# Editing a nanobody against phosphoenolpyruvate–glycerone phosphotransferase

The target was phosphoenolpyruvate–glycerone phosphotransferase.

Target sequence: MKKSILLVSHSKEITDGLKVMIEQMANSDVVSIYSLGGTSDGELGSDPMKLIDAVNEAEDSDVYLVFADLGSAVMSSELAFDMLEENQQARYKLVDAPLVEGAFAAAITAGVTDDINQIITEAKNAGKKGWE

Starting nanobody, numbered sequentially along the chain: QVQLVETGGGLVQPGGSLRLSCTASGFTIDNYFMNWVRQAPGKGLEWLSSIYAGSDYKTYADSVKGRFTISRDNAKNTLYLQMNSLQPDDTAVYFCARDKPGTIFGLYDYWGQGTQVTVSS

Modelled complex:
């Protein structure tokens, strides 16, 4: 199975840095990381068209796991969902997990299993571990 | 109108087998993550198995792994559950359920009416 992880934030630099960190620590031919922070011009904000373009580019992906950092990035991710075709919508999963910890755990787990429930569970658990 | 209809339930002896069918209308079953769920008398809902959208990837609950097999026939727009080595604890109403798009797994937007499976001597 091929899995796409979509990183959404107001900042292109946040999602670019997160993508670089994930790709150094997680290695998989079946996991693709998309940095979708900022506007199309690379300024602060979010643009649902970047998510739509990423889904269309990753047309052979069996699932799209979406991680967002702030409410407006979440809203852009939801707006992108509404604009997708029916078969794309069915594969689009907005994950209720922190952007950094959640996406990192999801990428690592996605490299070792095709079980999407396990991937999402590990992403959510990463947000609950705290500093102990 | 989205509809799911389960058939194939019935009475079976312990160790027996049944095949459940779920015919979908109003949507293409291959486009969605599809699930089998059961409810034993006086119990909550138990997830049993999923088959992934556009894929033959399948997952099973530990309680049914090795005994139950989920499958799909896209030409008939039908989901199946082959149940082998049935035991009295498998007595339940069995439902097929469509995964709700745009959110995490475990939420279903459409359900069938259910089909009764009774495992008894």
């Amino acid at each position: 199975m091929k899995k796409s992880i979509l990183l959404v934030s107001h900042s292109k630099e946040i999602t670019d840095g997160l993508k670089v960190m994930i790709e150094q620590m997680a290695n998989s031919d079946v996991v693709s990381i998309y940095s979708l922070g900022g506007t199309s011009d690379g300024e602060l904000g979010s643009d649902p068209m970047k998510l739509i373009d990423a889904v269309n580019e990753a047309e052979d992906s069996d699932v799209y796991l979406v991680f967002a950092d702030l409410g407006s990035a979440v809203m852009s991710s939801e707006l992108a969902f509404d604009m997708l075709e029916e078969n794309q919508q069915a594969r689009y999963k907005l994950v209720d997990a922190p952007l950094v910890e959640g996406a990192f755990a999801a990428a690592i787990t996605a490299g070792v299993t095709d079980d999407i429930n396990q991937i999402i569970t590990e992403a959510k658990n990463a947000g609950k571990k705290g500093w102990e | 109108q989205v509809q799911l209809v389960e058939t194939g339930g019935g009475l079976v002896q312990p160790g027996g087998s049944l095949r459940l069918s779920c015919t979908a209308s109003g949507f293409t079953i291959d486009n969605y993550f599809m699930n089998w769920v059961r409810q034993a008398p006086g119990k909550g809902l138990e997830w049993l198995s999923s088959i992934y959208a556009g894929s033959d990837y399948k997952t099973y609950a530990d309680s049914v792994k090795g005994r139950f097999t989920i499958s799909r026939d896209n030409a008939k727009n039908t989901l199946y559950l082959q149940m082998n080595s049935l035991q009295p604890d498998d007595t339940a109403v069995y439902f097929c359920a469509r995964d709700k798009p745009g959110t995490i797994f475990g939420l279903y937007d459409y359900w069938g009416q259910g089909t009764q499976v009774t495992v008894s001597s």

All structures and binding effects here were predicted by a model, so experiments might show something different.

## Step 1: Tyrosine 52 to glutamine

The nanobody's Tyr52, in its CDR2 loop, rested against target Met1 and Ile116 and hydrogen-bonded to the Ile116 backbone. With glutamine there, the design was predicted to bind far more weakly, so the start remained the current lead. No reliable pose emerged. Glutamine can form hydrogen bonds, but probably could not replace the ring's broad contact with two nonpolar residues.

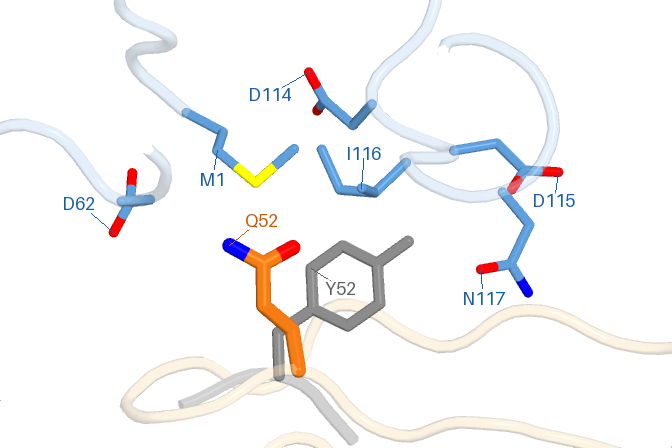
Tyrosine 52 to glutamine, with the old side chain in gray, the new one in orange and target residues, including Met1 and Ile116, in blue. In every panel, a dashed line is a polar contact in that particular model; the text follows the consensus of the predictions, so the two can differ.

## Step 2: Tyrosine 52 to glutamate

The same ring, beside target Met1 and Ile116, next became glutamate. Computed binding fell steeply, and the edit was dropped. The model could not place this variant with confidence. Besides removing the ring, the edit may have brought an unwelcome negative charge near target Asp62, Asp114 and Asp115.

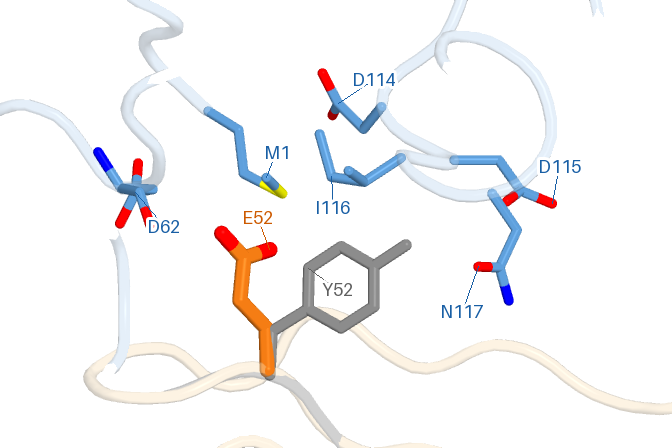
Tyrosine 52 to glutamate, overlaid on the earlier pose near target Met1, Asp115 and Ile116.

## Step 3: Proline 101 to tryptophan

In CDR3, Pro101 nestled against the target's helical residues Phe81 and Ala90. Tryptophan made a much poorer predicted binder, and proline stayed. The resulting pose was uncertain, but the bulky double ring probably did not fit, and losing proline's rigidity may have loosened the loop.

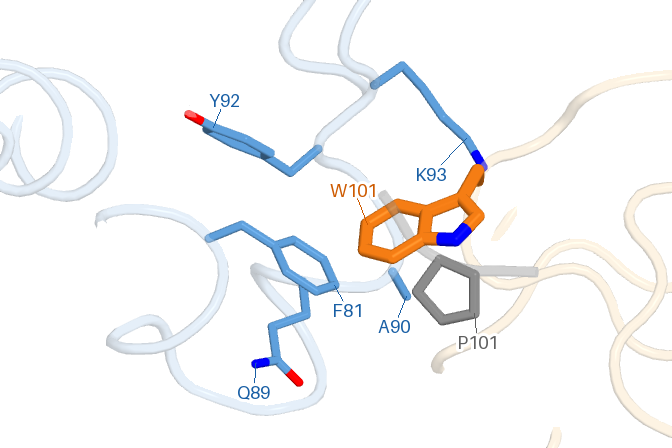
Proline 101 to tryptophan, overlaid on the earlier pose near target Phe81 and Ala90.

## Step 4: Tyrosine 57 to histidine

Tyr57 of CDR2 lay across target Met1, Asp114 and Asp115, with a hydrogen bond to the Asp115 backbone. The histidine variant was far less likely to bind, by the model, and was set aside. It had no dependable pose. Histidine's smaller ring may have been unable to cover the same surface or reach that backbone.

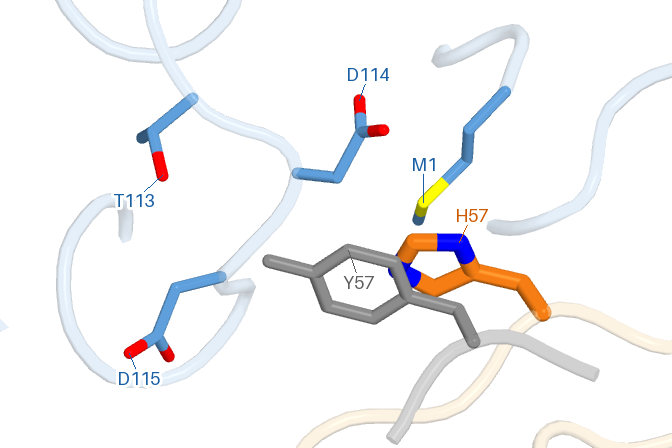
Tyrosine 57 to histidine, beside target Met1, Asp114 and Asp115.

## Step 5: Isoleucine 104 to aspartate

Ile104 of CDR3 made a nonpolar contact with target Ile120. Swapping it for aspartate increased predicted affinity greatly, and this variant became the current lead. Asp104 formed a salt bridge with target Lys124, one helical turn from Ile120. The gain likely came from pairing with a positive charge that isoleucine could not complement.

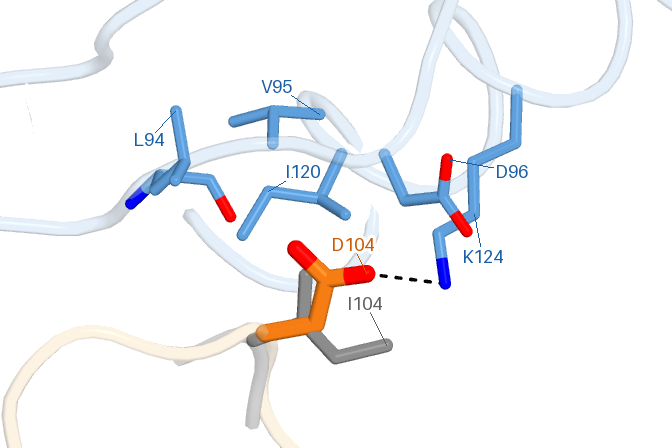
Isoleucine 104 to aspartate, with target Ile120 and Lys124.

## Step 6: Tyrosine 57 to asparagine

In the current lead, Tyr57 still touched target Met1, Asp114 and Asp115 and kept its hydrogen bond. Asparagine sent computed binding sharply down and was not kept. The model found no convincing arrangement for the complex. As with histidine, a smaller polar group seemed a poor substitute for tyrosine's reach and surface.

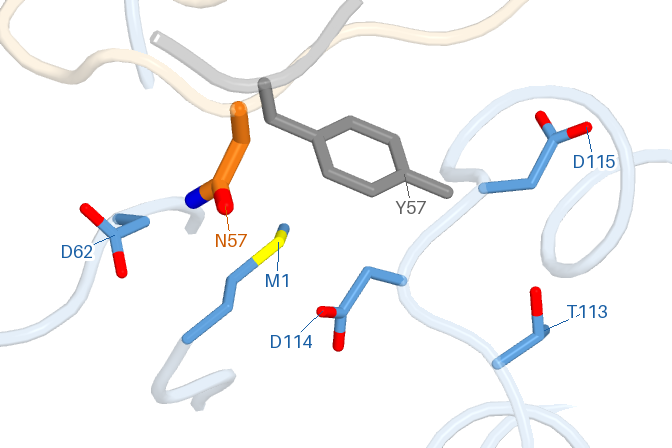
Tyrosine 57 to asparagine, near target Met1, Asp114 and Asp115.

## Step 7: Phenylalanine 27 to arginine

Phe27 of CDR1 only grazed target Glu86. With arginine in its place, the nanobody was predicted to bind much more weakly, and the edit was discarded. No trustworthy pose was available to explain the loss. Phenylalanine here often tucks into a nanobody's own fold, so a charged replacement may have unsettled CDR1.

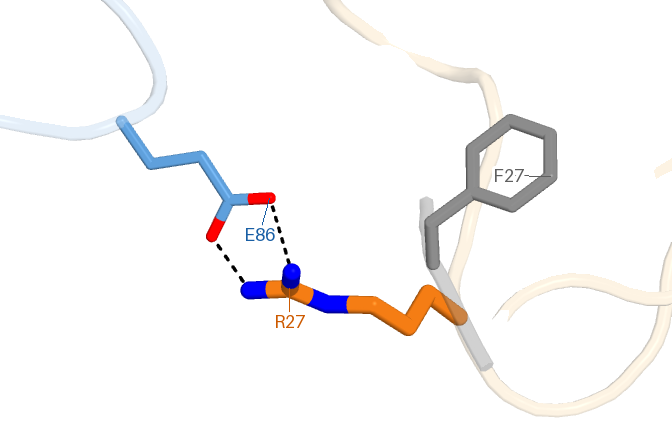
Phenylalanine 27 to arginine, with target Glu86.

## Step 8: Tyrosine 32 to arginine

Tyr32, also in CDR1, hydrogen-bonded to target Glu86 and pressed against both it and Ala90. Predicted affinity decreased greatly with arginine, leaving the current lead unchanged.

Arg32 merely brushed Ala90 and formed no salt bridge with Glu86, while the nanobody's Pro101 lost its own Ala90 contact. New contacts elsewhere, with target Leu94, Asp114 and Asp115, did not compensate. The fit of the flat ring apparently mattered more than an opposite charge.

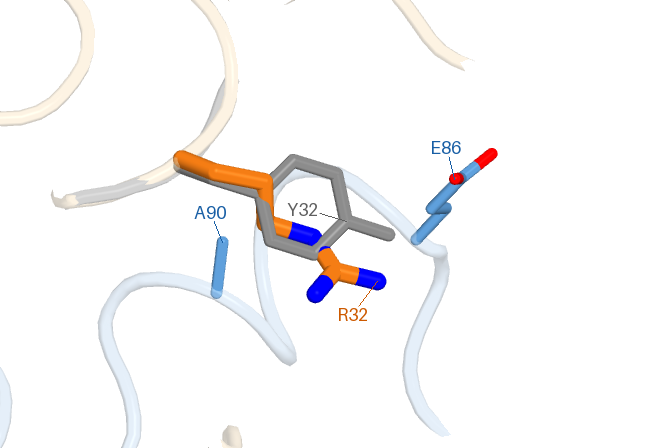
Tyrosine 32 to arginine, beside target Glu86 and Ala90.

## Step 9: Glycine 54 to lysine

Gly54 in CDR2, having no side chain, scarcely reached target Arg91. The lysine variant was a better predicted binder and became the current lead, with Asp104 retained.

Both Lys54 and the nanobody's Phe33 now leaned on Arg91. This put two positive charges close together, but the added packing seemingly outweighed the repulsion. The target's nearby acidic loop, carrying Glu59, Asp60 and Asp62, may also have helped.

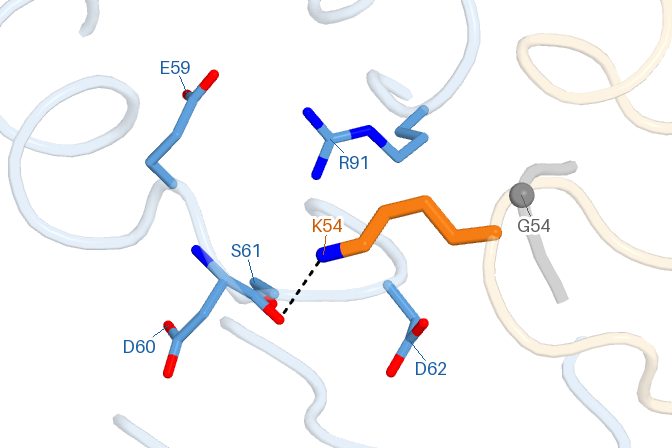
Glycine 54 to lysine, with target Asp60, Asp62 and Arg91.

## Step 10: Threonine 103 to asparagine

Thr103 of CDR3 used its backbone to hydrogen-bond with target Lys93. Asparagine made the design far less likely to bind, by the model, so threonine stayed. The backbone bond survived, but the nanobody's Phe33 and Lys54 both lost contact with target Arg91. Threonine's branched side chain may have held the loop in a shape that supported the wider interface.

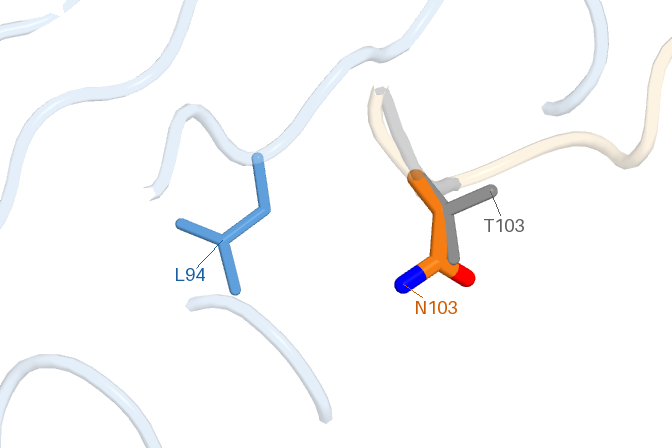
Threonine 103 to asparagine, near target Leu94.

## Step 11: Threonine 103 to aspartate

Thr103, with its backbone bond to target Lys93, was then changed to aspartate. Computed binding went down a long way, and this edit was also left behind.

The bond again persisted. The nanobody's Lys54 traded target Arg91 for Asn87, and its Phe33 picked up target Ala90. These shifts did not clearly explain so large a loss, though both replacements lacked threonine's branch next to the backbone.

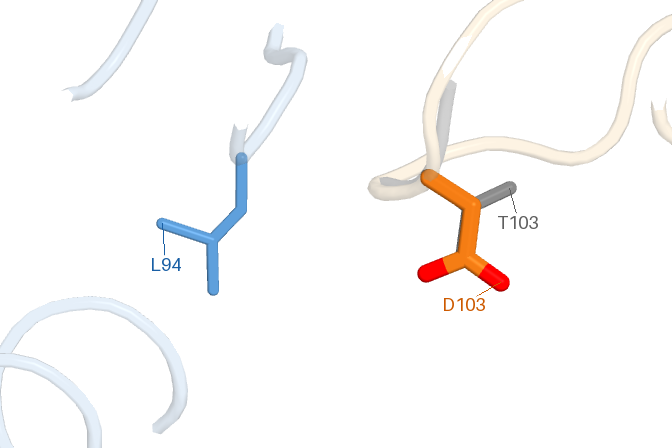
Threonine 103 to aspartate, near target Leu94.

## Step 12: Phenylalanine 105 to valine

Phe105 in CDR3 spanned target Lys93, Ile116 and Asn117. Valine gave a poorer predicted binder and was not adopted.

Val105 touched Asn117 and Ile120 but no longer Lys93 or Ile116. The nanobody's Phe33 also lost Ile116, and its Lys100 lost a backbone hydrogen bond to Lys93, although Asp104 gained a bond to the backbone of target Asp96. Valine was probably too small to fill the ring's space.

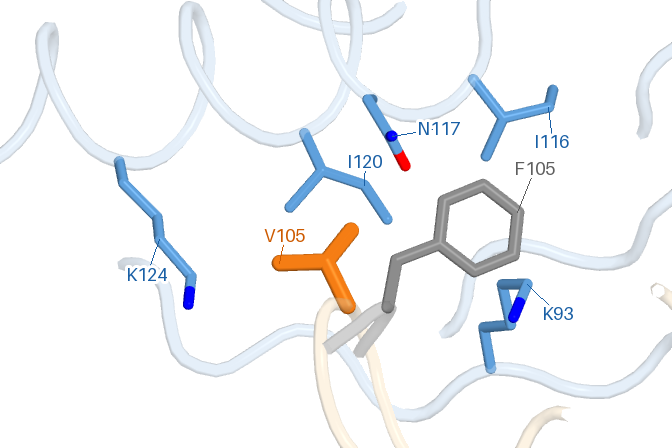
Phenylalanine 105 to valine, among target Lys93, Ile116, Asn117 and Ile120.

## Step 13: Threonine 59 to serine

Thr59 of CDR2 made only glancing contact with target Asp115. Predicted affinity decreased with serine, so the current lead stood. Ser59 was just as peripheral, while the nanobody's Lys100 lost its backbone bond to target Lys93 and Phe105 gained contact with target Ile120. Nothing local explained the result, so the missing methyl group may have acted indirectly.

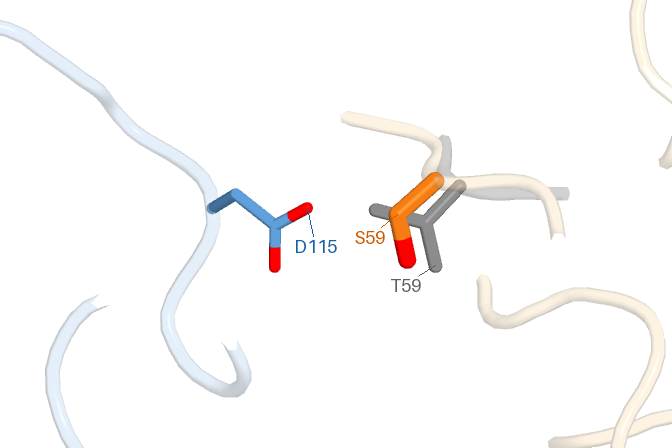
Threonine 59 to serine, with target Asp115.

## Step 14: Proline 101 to leucine

By now, the nanobody's Pro101 touched target Gln89 as well as Phe81 and Ala90. The leucine variant was predicted to bind far more weakly and was dropped. Its placement on the target was unreliable. Since leucine and tryptophan both fared badly, this spot likely depended on proline's compact, rigid ring more than on nonpolar character alone.

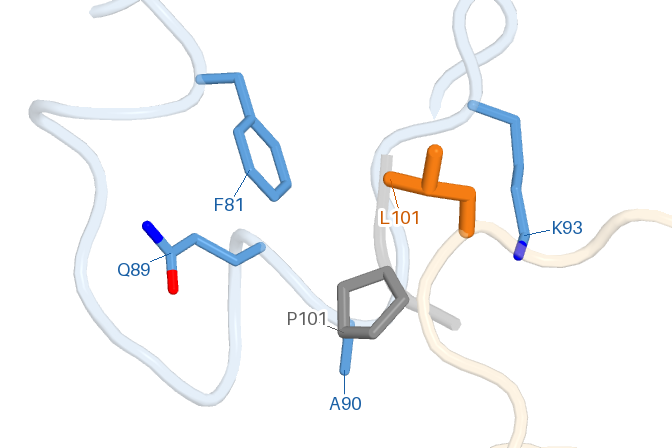
Proline 101 to leucine, overlaid on the earlier pose near target Phe81, Gln89 and Ala90.

## Step 15: Asparagine 31 to threonine

Asn31 of CDR1 sat against target Asn87. With threonine there, the nanobody was predicted to bind more tightly, and the edit joined Lys54 and Asp104 in the current lead.

Thr31 kept the same partner, so its own contacts did not explain the gain. Elsewhere, Lys54 reached target Asp60 and its charge no longer lay close to that of target Arg91, which may have eased repulsion.

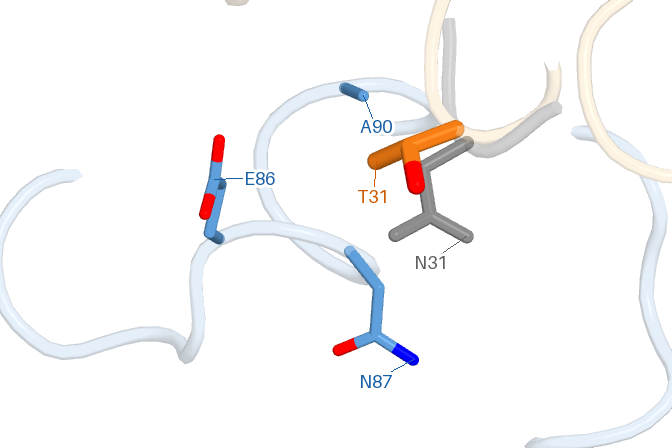
Asparagine 31 to threonine, beside target Glu86, Asn87 and Ala90.

## Step 16: Tyrosine 52 to leucine

The nanobody's Tyr52 still lay against target Met1 and Ile116 and bonded to the latter's backbone. Leucine lowered computed binding greatly, and tyrosine was retained.

Leu52 touched both residues but lost the hydrogen bond. The nanobody's Ser55, Tyr57 and Pro101 also lost contact with target Met1, Asp115 and Gln89, respectively, while Thr31 gained target Glu86. Together with glutamine and glutamate, this suggested that the position needed both a broad ring and a hydrogen-bonding tip.

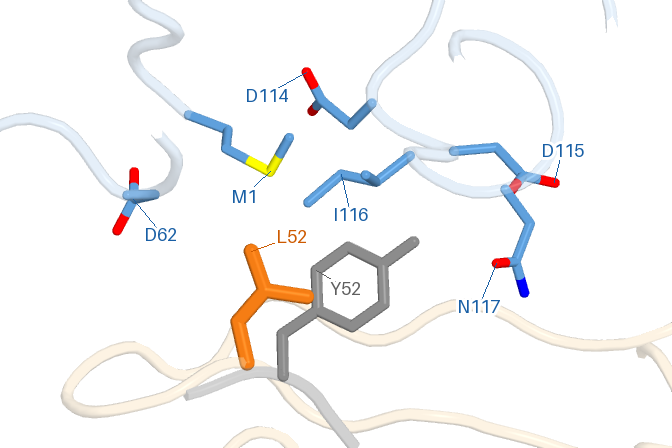
Tyrosine 52 to leucine, near target Met1 and Ile116.

## What this target wants from a binder

The best design combined isoleucine 104 to aspartate, glycine 54 to lysine and asparagine 31 to threonine. It was predicted to bind far more tightly than the start, with a confidently modelled interface.

Final sequence: QVQLVETGGGLVQPGGSLRLSCTASGFTIDTYFMNWVRQAPGKGLEWLSSIYAKSDYKTYADSVKGRFTISRDNAKNTLYLQMNSLQPDDTAVYFCARDKPGTDFGLYDYWGQGTQVTVSS

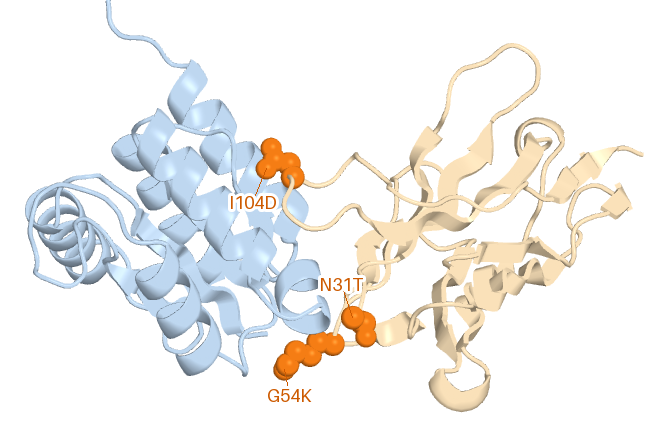
The whole final complex, with the target in pale blue, the nanobody in pale orange and the edited Thr31, Lys54 and Asp104 side chains as orange spheres.

The predictions favored a CDR3 running along the target's Tyr92–Leu94 strand, held by backbone hydrogen bonds from Lys100, Gly102 and Thr103 and a salt bridge from Asp99 to target Lys93. Within that loop, they preferred compact proline at 101, branched threonine at 103, an acid at 104 facing target Lys124, and an aromatic ring at 105.

Around CDR3, they favored tyrosines at 52 and 57 over target Met1 and Asp114–Ile116, and another at 32 against target Glu86. Lysine at 54 suited the space between target Arg91 and the acidic loop, and threonine was preferred at 31 and 59.

By the model, the edits to avoid were those that replaced these tyrosines, altered Pro101 or Thr103, or shrank Phe105. Even Phe27 and Thr59, which hardly met the target, could not take the substitutions tried without a loss of predicted binding.